Designing a minibinder against a bacterial YbaK domain

A phenylalanine lies on a strand of the bacterial YbaK/aminoacyl-tRNA synthetase-associated domain-containing protein, offering an aromatic ring amid helices, loops and charged side chains. That surface was the target for a 64-residue minibinder. Every structure and binding effect described here was predicted, and nothing was measured.

Target sequence: MTKNNYQTGDDIYSILHSLNIPFVEYTHPPLHTAEEAIPYSKHIKGGKSKNLFLRNRKGNHHYLVIIEHTKMIDLKKLTQTLNETPLSFASPERLMKYLDITPGSVTPLGLINDINKEVQVIIDDDLLLHEYLSYHPNINTATLELRKDDFVKFLQWSGQKMYSIDLSTYQVK

Starting binder: GYTITIRIQEFPLDGDDGKRYRLYDIIITIIDPNGDIYEFTLLYYRAEDDPELKGAQSPYFVKR

This is the structural model for those sequences.
Amino acid sequence: MTKNNYQTGDDIYSILHSLNIPFVEYTHPPLHTAEEAIPYSKHIKGGKSKNLFLRNRKGNHHYLVIIEHTKMIDLKKLTQTLNETPLSFASPERLMKYLDITPGSVTPLGLINDINKEVQVIIDDDLLLHEYLSYHPNINTATLELRKDDFVKFLQWSGQKMYSIDLSTYQVK
Amino acid sequence: GYTITIRIQEFPLDGDDGKRYRLYDIIITIIDPNGDIYEFTLLYYRAEDDPELKGAQSPYFVKR
């Protein structure tokens, strides 16, 4: 059975409503320049992350690593900590296959599309210190801001194996 | 005036087509004249034998 039999009735807004997760939605045009983005970034106060979709060299394990947007990842240290074959970024083809997302739209809210729970989630401990977090809802014309505890509730509901990481030591919990 | 700083990290990205790609993780920090700080993250990739950068999660440097 293919992984692509999910339908629009299971969109992220419907799921957040069914989970009783409140959010603030900011709508904006597609933002192509810093000049265009700055006015909107002033209003959205939730912590920002970047979402790194990785694969092992063997190609049978995939990770969505969610870290503070100003941090940079050391793939060799992460590989060692996870006891993995060497990690690299997954191709756009794999991103589409596992998360149904194009490279310009990577978001943890896309985990709803990983129906077979094949993606493992690793979240930066420092993101868990924010009261609010912000994410795109699979489109680049909106940003959702929600409480961090509600984001964790969403991740738990989504059902992938989830770990947290301390990016100063690379200890995974 | 505005202050702009740029940090870049490169990563391998292996395509299923047998080609090797590079992924660039770029952090742009802008400080406006009032001292307010704006931080933007850009992820671009390209094949190693092709100078053209392909679309990444970037509202500022990738045409739609």

The phenylalanine was the target's F89, and the starting binder met it with F11 and L13 from its first strand and L23 from its second. Binder D25 and D16 formed salt bridges with target K50 and R94, respectively, while the third strand rested against the target helix carrying A34 and I38. Each candidate added mutations to the parent sequence, meaning the best binder up to that point.

The first candidate, I27R, was about as likely to bind as the start, by the model. On the second strand, isoleucine had touched target T70 and M72. Arginine left M72 and hydrogen-bonded to the T70 backbone, while the pose shifted and binder T41 lost its bond to the backbone of target H69. The gains and losses may have cancelled, and isoleucine stayed.

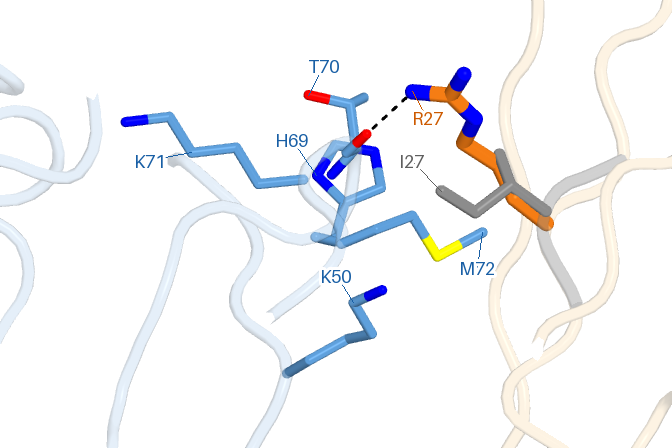
I27R near target T70 and M72, with the old side chain in gray, the new one in orange and target residues in blue. The close-ups each come from a single predicted structure, whose polar contacts are dashed; only those that persist from model to model count as bonds in the text.

V62S made binding more likely in the model. This fourth-strand valine had only grazed target H32, whereas serine formed a hydrogen bond with target H69, and binder Y60 settled against the same histidine. A small hydroxyl side chain apparently made better use of this polar neighborhood. S62 entered the parent sequence.

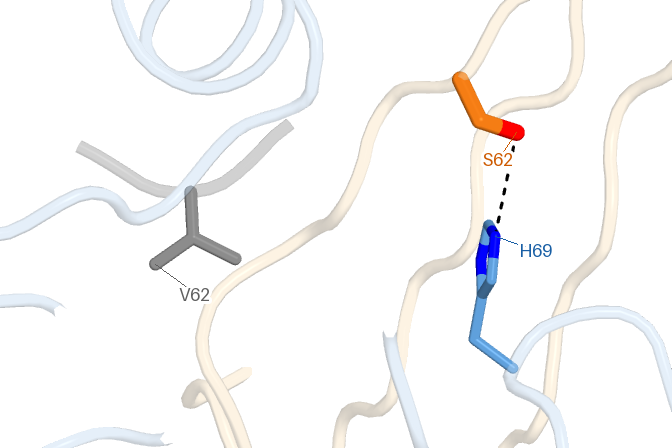
V62S beside target H69, with the old binder laid onto the new pose.

Together, G15N, Y60Q and S62Y lowered the modelled likelihood of binding. On the fourth strand, glutamine gave up most of Y60's contact with target K48 and H69. The new Y62 leaned on both but lacked serine's hydrogen bond. On the first strand, the N15 backbone bonded to target R55. Losing the serine bond was a plausible cost, though the mutations were not separated. None was kept.

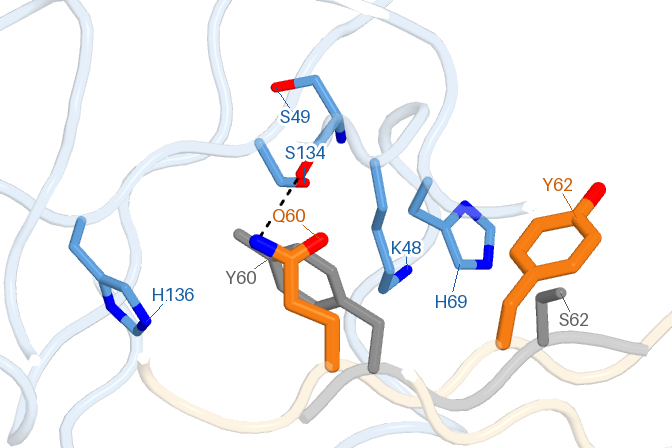
Y60Q and S62Y near target K48, S49 and H69.

With L13F, the model judged the binder more likely to bind. This first-strand position remained against target F89 and exchanged contact with S91 for A90. Nearby, binder F11 reached target I73, and binder D16 gained a hydrogen bond to target S91. The broad ring may have fitted the surface around F89 better than leucine did, and it was carried forward.

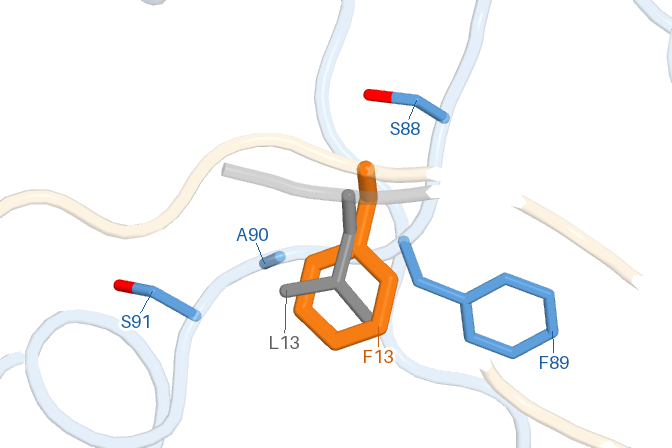
L13F alongside target F89, A90 and S91.

The Y60F candidate was less likely to bind, by the model. Removing just a hydroxyl moved this fourth-strand ring from target K48 and H69 to T33 and A34. The pose shifted, and hydrogen bonds from binder D16 to target S91 and binder T41 to target H69 disappeared. Tyrosine had shown no interface hydrogen bond of its own, so the rearrangement seemed the likelier cause. The parent sequence kept Y60.

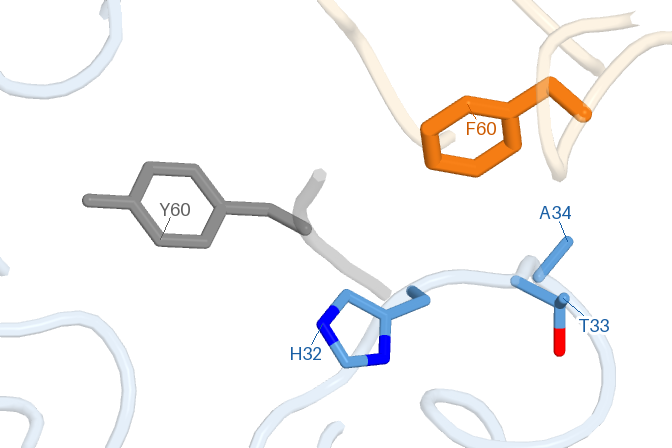
Y60F near target H32, T33 and A34, with the old binder laid onto the new pose.

Combining I8F, E39W and F61S made predicted binding less likely. First-strand position 8 still only brushed target M72, and the third-strand tryptophan added target H69 to an existing T70 contact. On the fourth strand, F61 had covered target I38 and K42 and bonded through its backbone to target S41, but serine held no stable contact. That loss may have driven the accompanying shift in pose, although any of the three could have contributed. All were dropped.

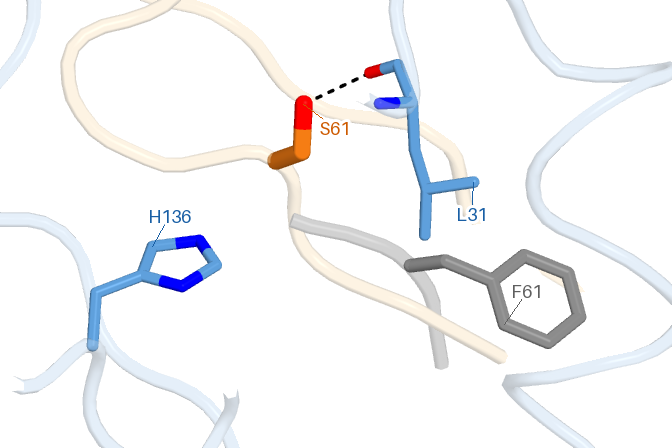
F61S with target L31 and H136, the old binder overlaid on the new pose.

F11M left the binder far less likely to bind, according to the model. The first-strand phenylalanine had spanned target I73, L75 and F89, while methionine reached only F89. Hydrogen bonds from binder D16, Y44 and Q57 were also lost. Both side chains are hydrophobic, which suggested that this patch needed the breadth and rigidity of a ring. Methionine was not retained.

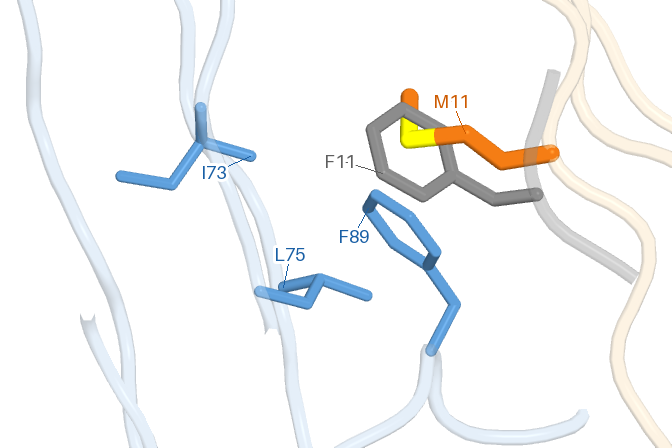
F11M among target I73, L75 and F89.

F40L raised the computed likelihood of binding. On the third strand, leucine kept the contact with target A34 and let go of I38, while binder A56 gained a backbone-to-backbone hydrogen bond with target G104. The local contacts alone did not explain the gain, though a smaller side chain may have let the binder's loop settle. L40 joined the parent sequence.

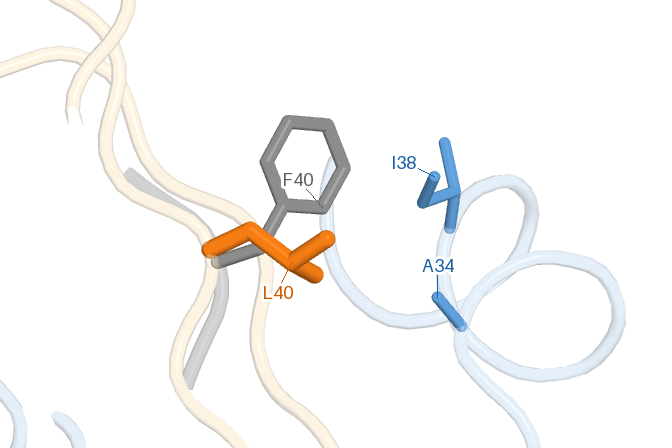
F40L facing target A34 and I38.

A candidate carrying F11Y, A56Y and Q57E was about as likely to bind as the parent sequence, by the model. Y11 hydrogen-bonded to the backbone of target I73 and lay against I73, L75 and F89. In the binder's loop, Y56 kept its bond to target G104, added one to the F53 backbone and reached F89, L95 and V106. E57 bonded to target N51 but lacked glutamine's bond to the S49 backbone. The added contacts brought no predicted benefit, and the set was not adopted.

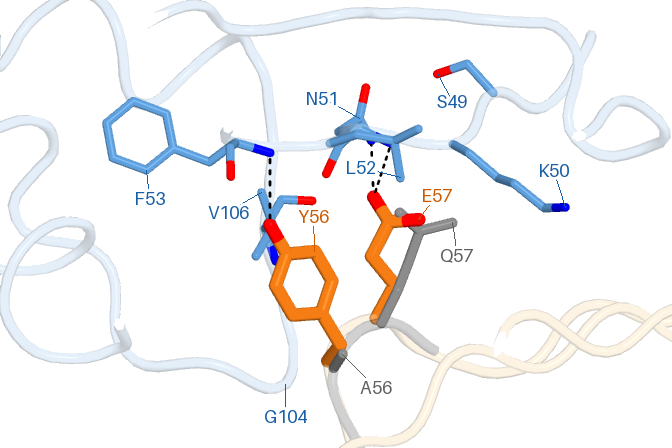
A56Y and Q57E near target N51, F53, G104 and V106.

With G15S, E39Q and A56H, the modelled chance of binding fell sharply. Position 15 still skimmed target S91, and position 39 still touched target T70. The clearest change was in the loop, where histidine bonded to target H32 and the backbone bond to target G104 vanished. Binder D16, Y44 and Q57 lost hydrogen bonds too. A disturbed loop was one possible explanation, but no mutation could be blamed alone. The parent sequence stood.

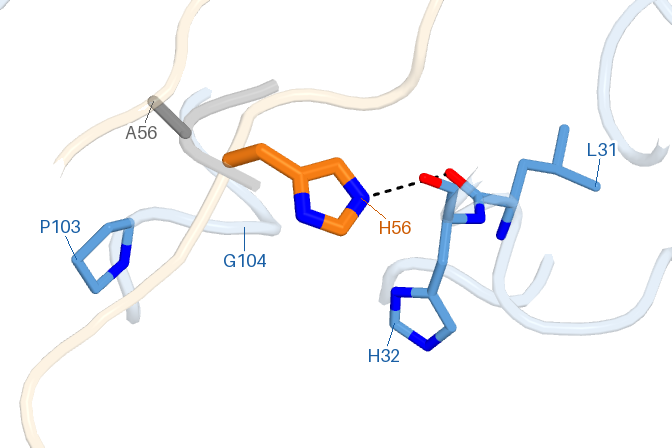
A56H with target H32, P103 and G104.

The model rated R7L less likely to bind. Arginine and leucine both rested on target M72 from the first strand, and no other contact changed, so the contacts left this result unexplained. Arginine stayed.

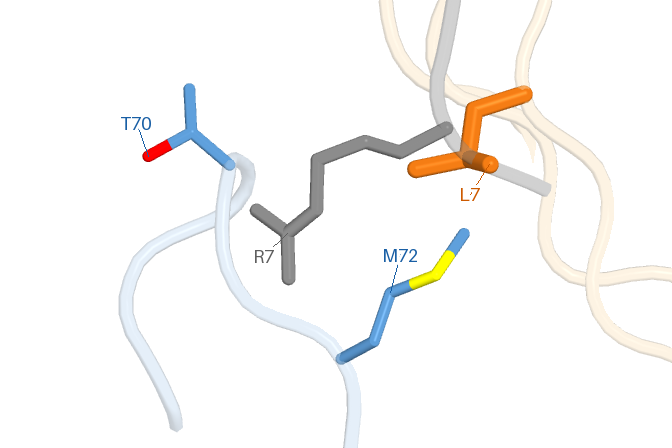
R7L next to target T70 and M72.

F13I reduced the predicted likelihood of binding. Isoleucine touched target F89 and S91, as phenylalanine did in the parent sequence, but binder D16 lost its hydrogen bond to S91 and binder Y44 its bond to the target H32 backbone. Phenylalanine had now outranked both leucine and isoleucine, suggesting a preference for a flat aromatic face beside F89. It remained in place.

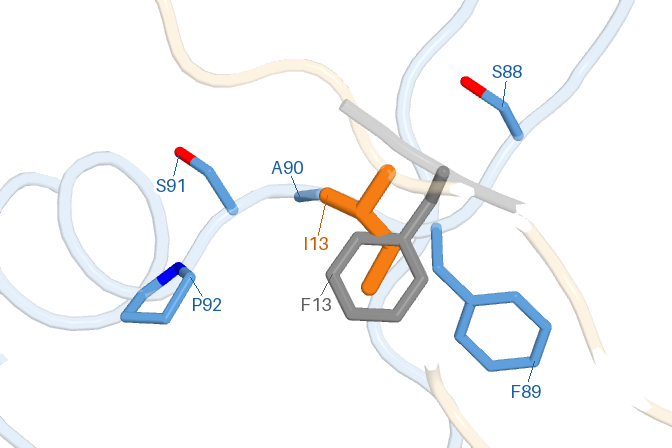
F13I alongside target F89 and S91.

G15E, D16N and S58R together were far less likely to bind, by the model. In its loop, D16 had formed a salt bridge with target R94 and a hydrogen bond with S91, despite the like charge of nearby E93. Asparagine made neither, and E15 found no lasting partner. In the other contacting loop, R58 preserved serine's bond to target H136. The pose shifted and binder F13 left target F89. The lost salt bridge or the loss of glycine's flexibility could have been responsible, and all three mutations were discarded.

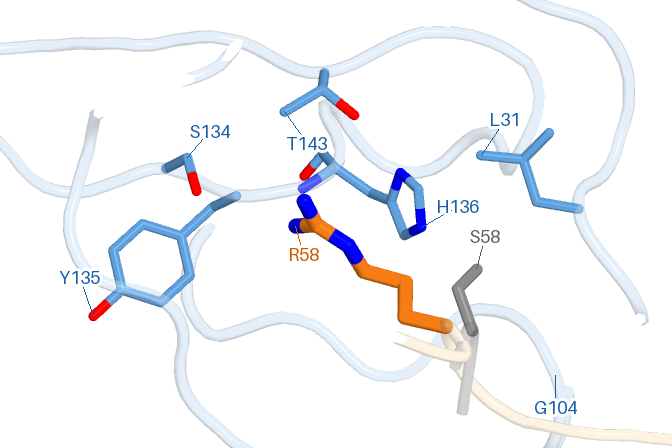
S58R near target L31, G104 and H136.

The combination of F11Y, G55P and Y60A came out more likely to bind in the model. Tyrosine preserved the ring's contacts with target L75 and F89, while also touching I73 and bonding to its backbone. In the loop, glycine had hardly met target P103 and G104, whereas the more rigid proline rested on target H32. Alanine still contacted target K48 and H69, and binder T41 bonded to the H69 backbone, although binder Q9 lost its bond to I73. F11Y had also appeared in a neutral candidate, so the credit belonged to the set. All three entered the parent sequence.

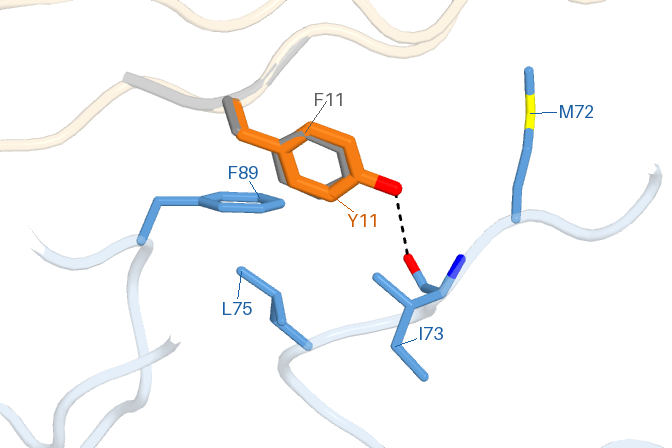
F11Y among target M72, I73, L75 and F89.

I8S left the modelled likelihood of binding essentially unchanged. Neither side chain did more than graze target M72, so this first-strand position probably contributed little to the interface. The parent sequence kept isoleucine.

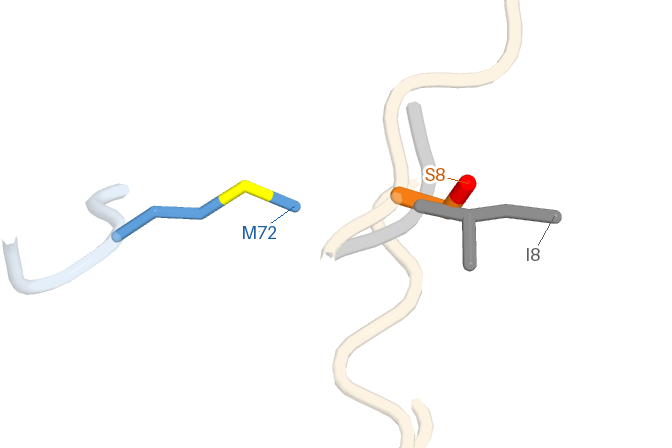
I8S near target M72.

After L23A, binding was about as likely as before, by the model. Alanine still reached target F89 from the second strand, though binder T41 lost contact with target K50. With the binder's Y11 and F13 already beside F89, leucine's extra bulk may have been dispensable. The mutation was not carried forward.

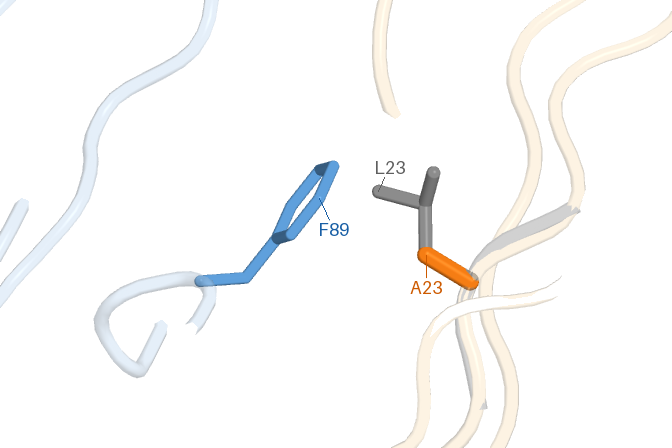
L23A facing target F89.

I27D made no clear difference to the predicted chance of binding. Aspartate kept contact with target M72, gave up T70 and K71, and formed a salt bridge with K50. Binder D25 already paired with that lysine, so another acid may have offered little beyond compensating for the lost packing. Isoleucine was retained.

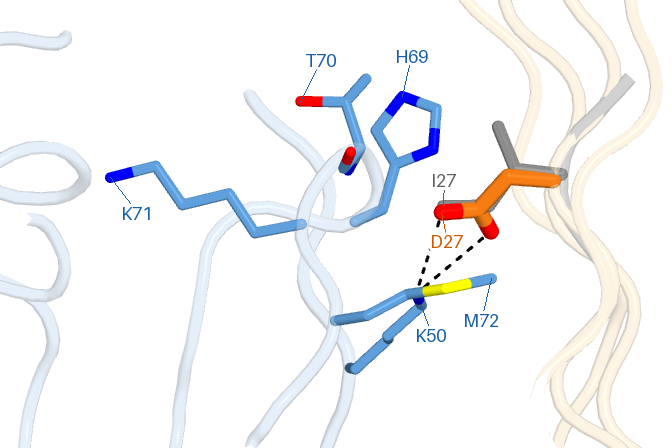
I27D with target K50, T70, K71 and M72.

By the model, D25W was less likely to bind. Tryptophan spread from the second strand across target K50, L52, I67, M72, I73 and F89, but it removed the salt bridge to K50, and binder Q57 lost its bond to the target S49 backbone. Covering a lysine while taking away its countercharge probably cost more than the added hydrophobic contact returned. D25 stayed.

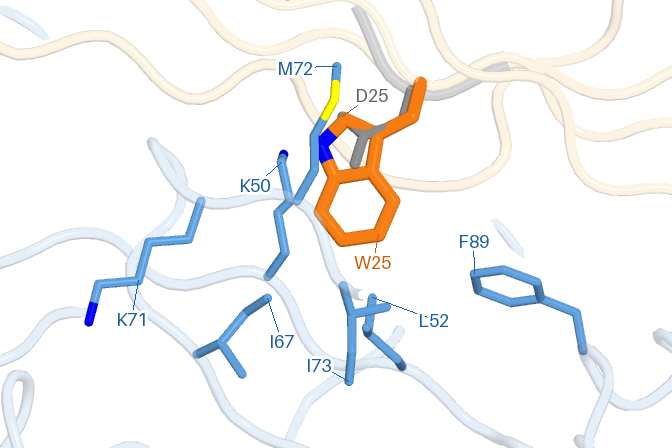
D25W among target K50, L52, I67, M72, I73 and F89.

The I27Y candidate and the parent sequence were similarly likely to bind in the model. Tyrosine touched only target T70, where isoleucine had also met K71 and M72. Basic, acidic and aromatic replacements had all proved roughly neutral, suggesting that this second-strand position was permissive. Tyrosine was not adopted.

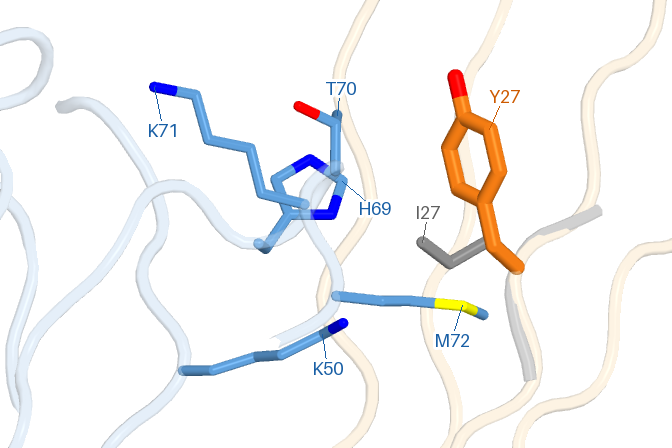
I27Y beside target T70, K71 and M72.

The best design overall was the candidate that added F11Y, G55P and Y60A to the earlier V62S, L13F and F40L. By the model, it was far more likely to bind than the start, and its interface was predicted with confidence.

Final binder: GYTITIRIQEYPFDGDDGKRYRLYDIIITIIDPNGDIYELTLLYYRAEDDPELKPAQSPAFSKR

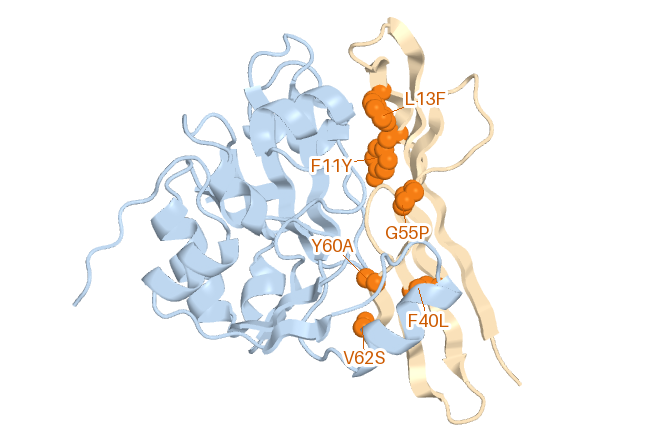
The whole final complex, with the target in pale blue, the binder in pale orange and side chains that differ from the start as orange spheres.

Against this target, the predictions favored aromatic rings at binder positions 11 and 13, covering the hydrophobic patch of target I73, L75 and F89. Phenylalanine or tyrosine served at 11, and phenylalanine led at 13. Around that patch, they favored aspartate at 25 to pair with target K50 and arginine over leucine at 7. Aspartate at 16, opposite target R94, also looked worth keeping, although it was only changed alongside other mutations.

Elsewhere, the predictions leaned toward modest side chains: leucine at binder position 40 against target A34, and serine at 62 bonding to target H69. Proline at 55 and alanine at 60 were favored as part of a set with Y11, while support for keeping G15 and F61 came only from combined mutations. Binder positions 8, 23 and 27 tolerated the single replacements tried. The changes to avoid, by the model, were replacing the rings at 11 or 13 with nonaromatic chains, putting phenylalanine at 60, and trading the salt bridge to target K50 for hydrophobic bulk.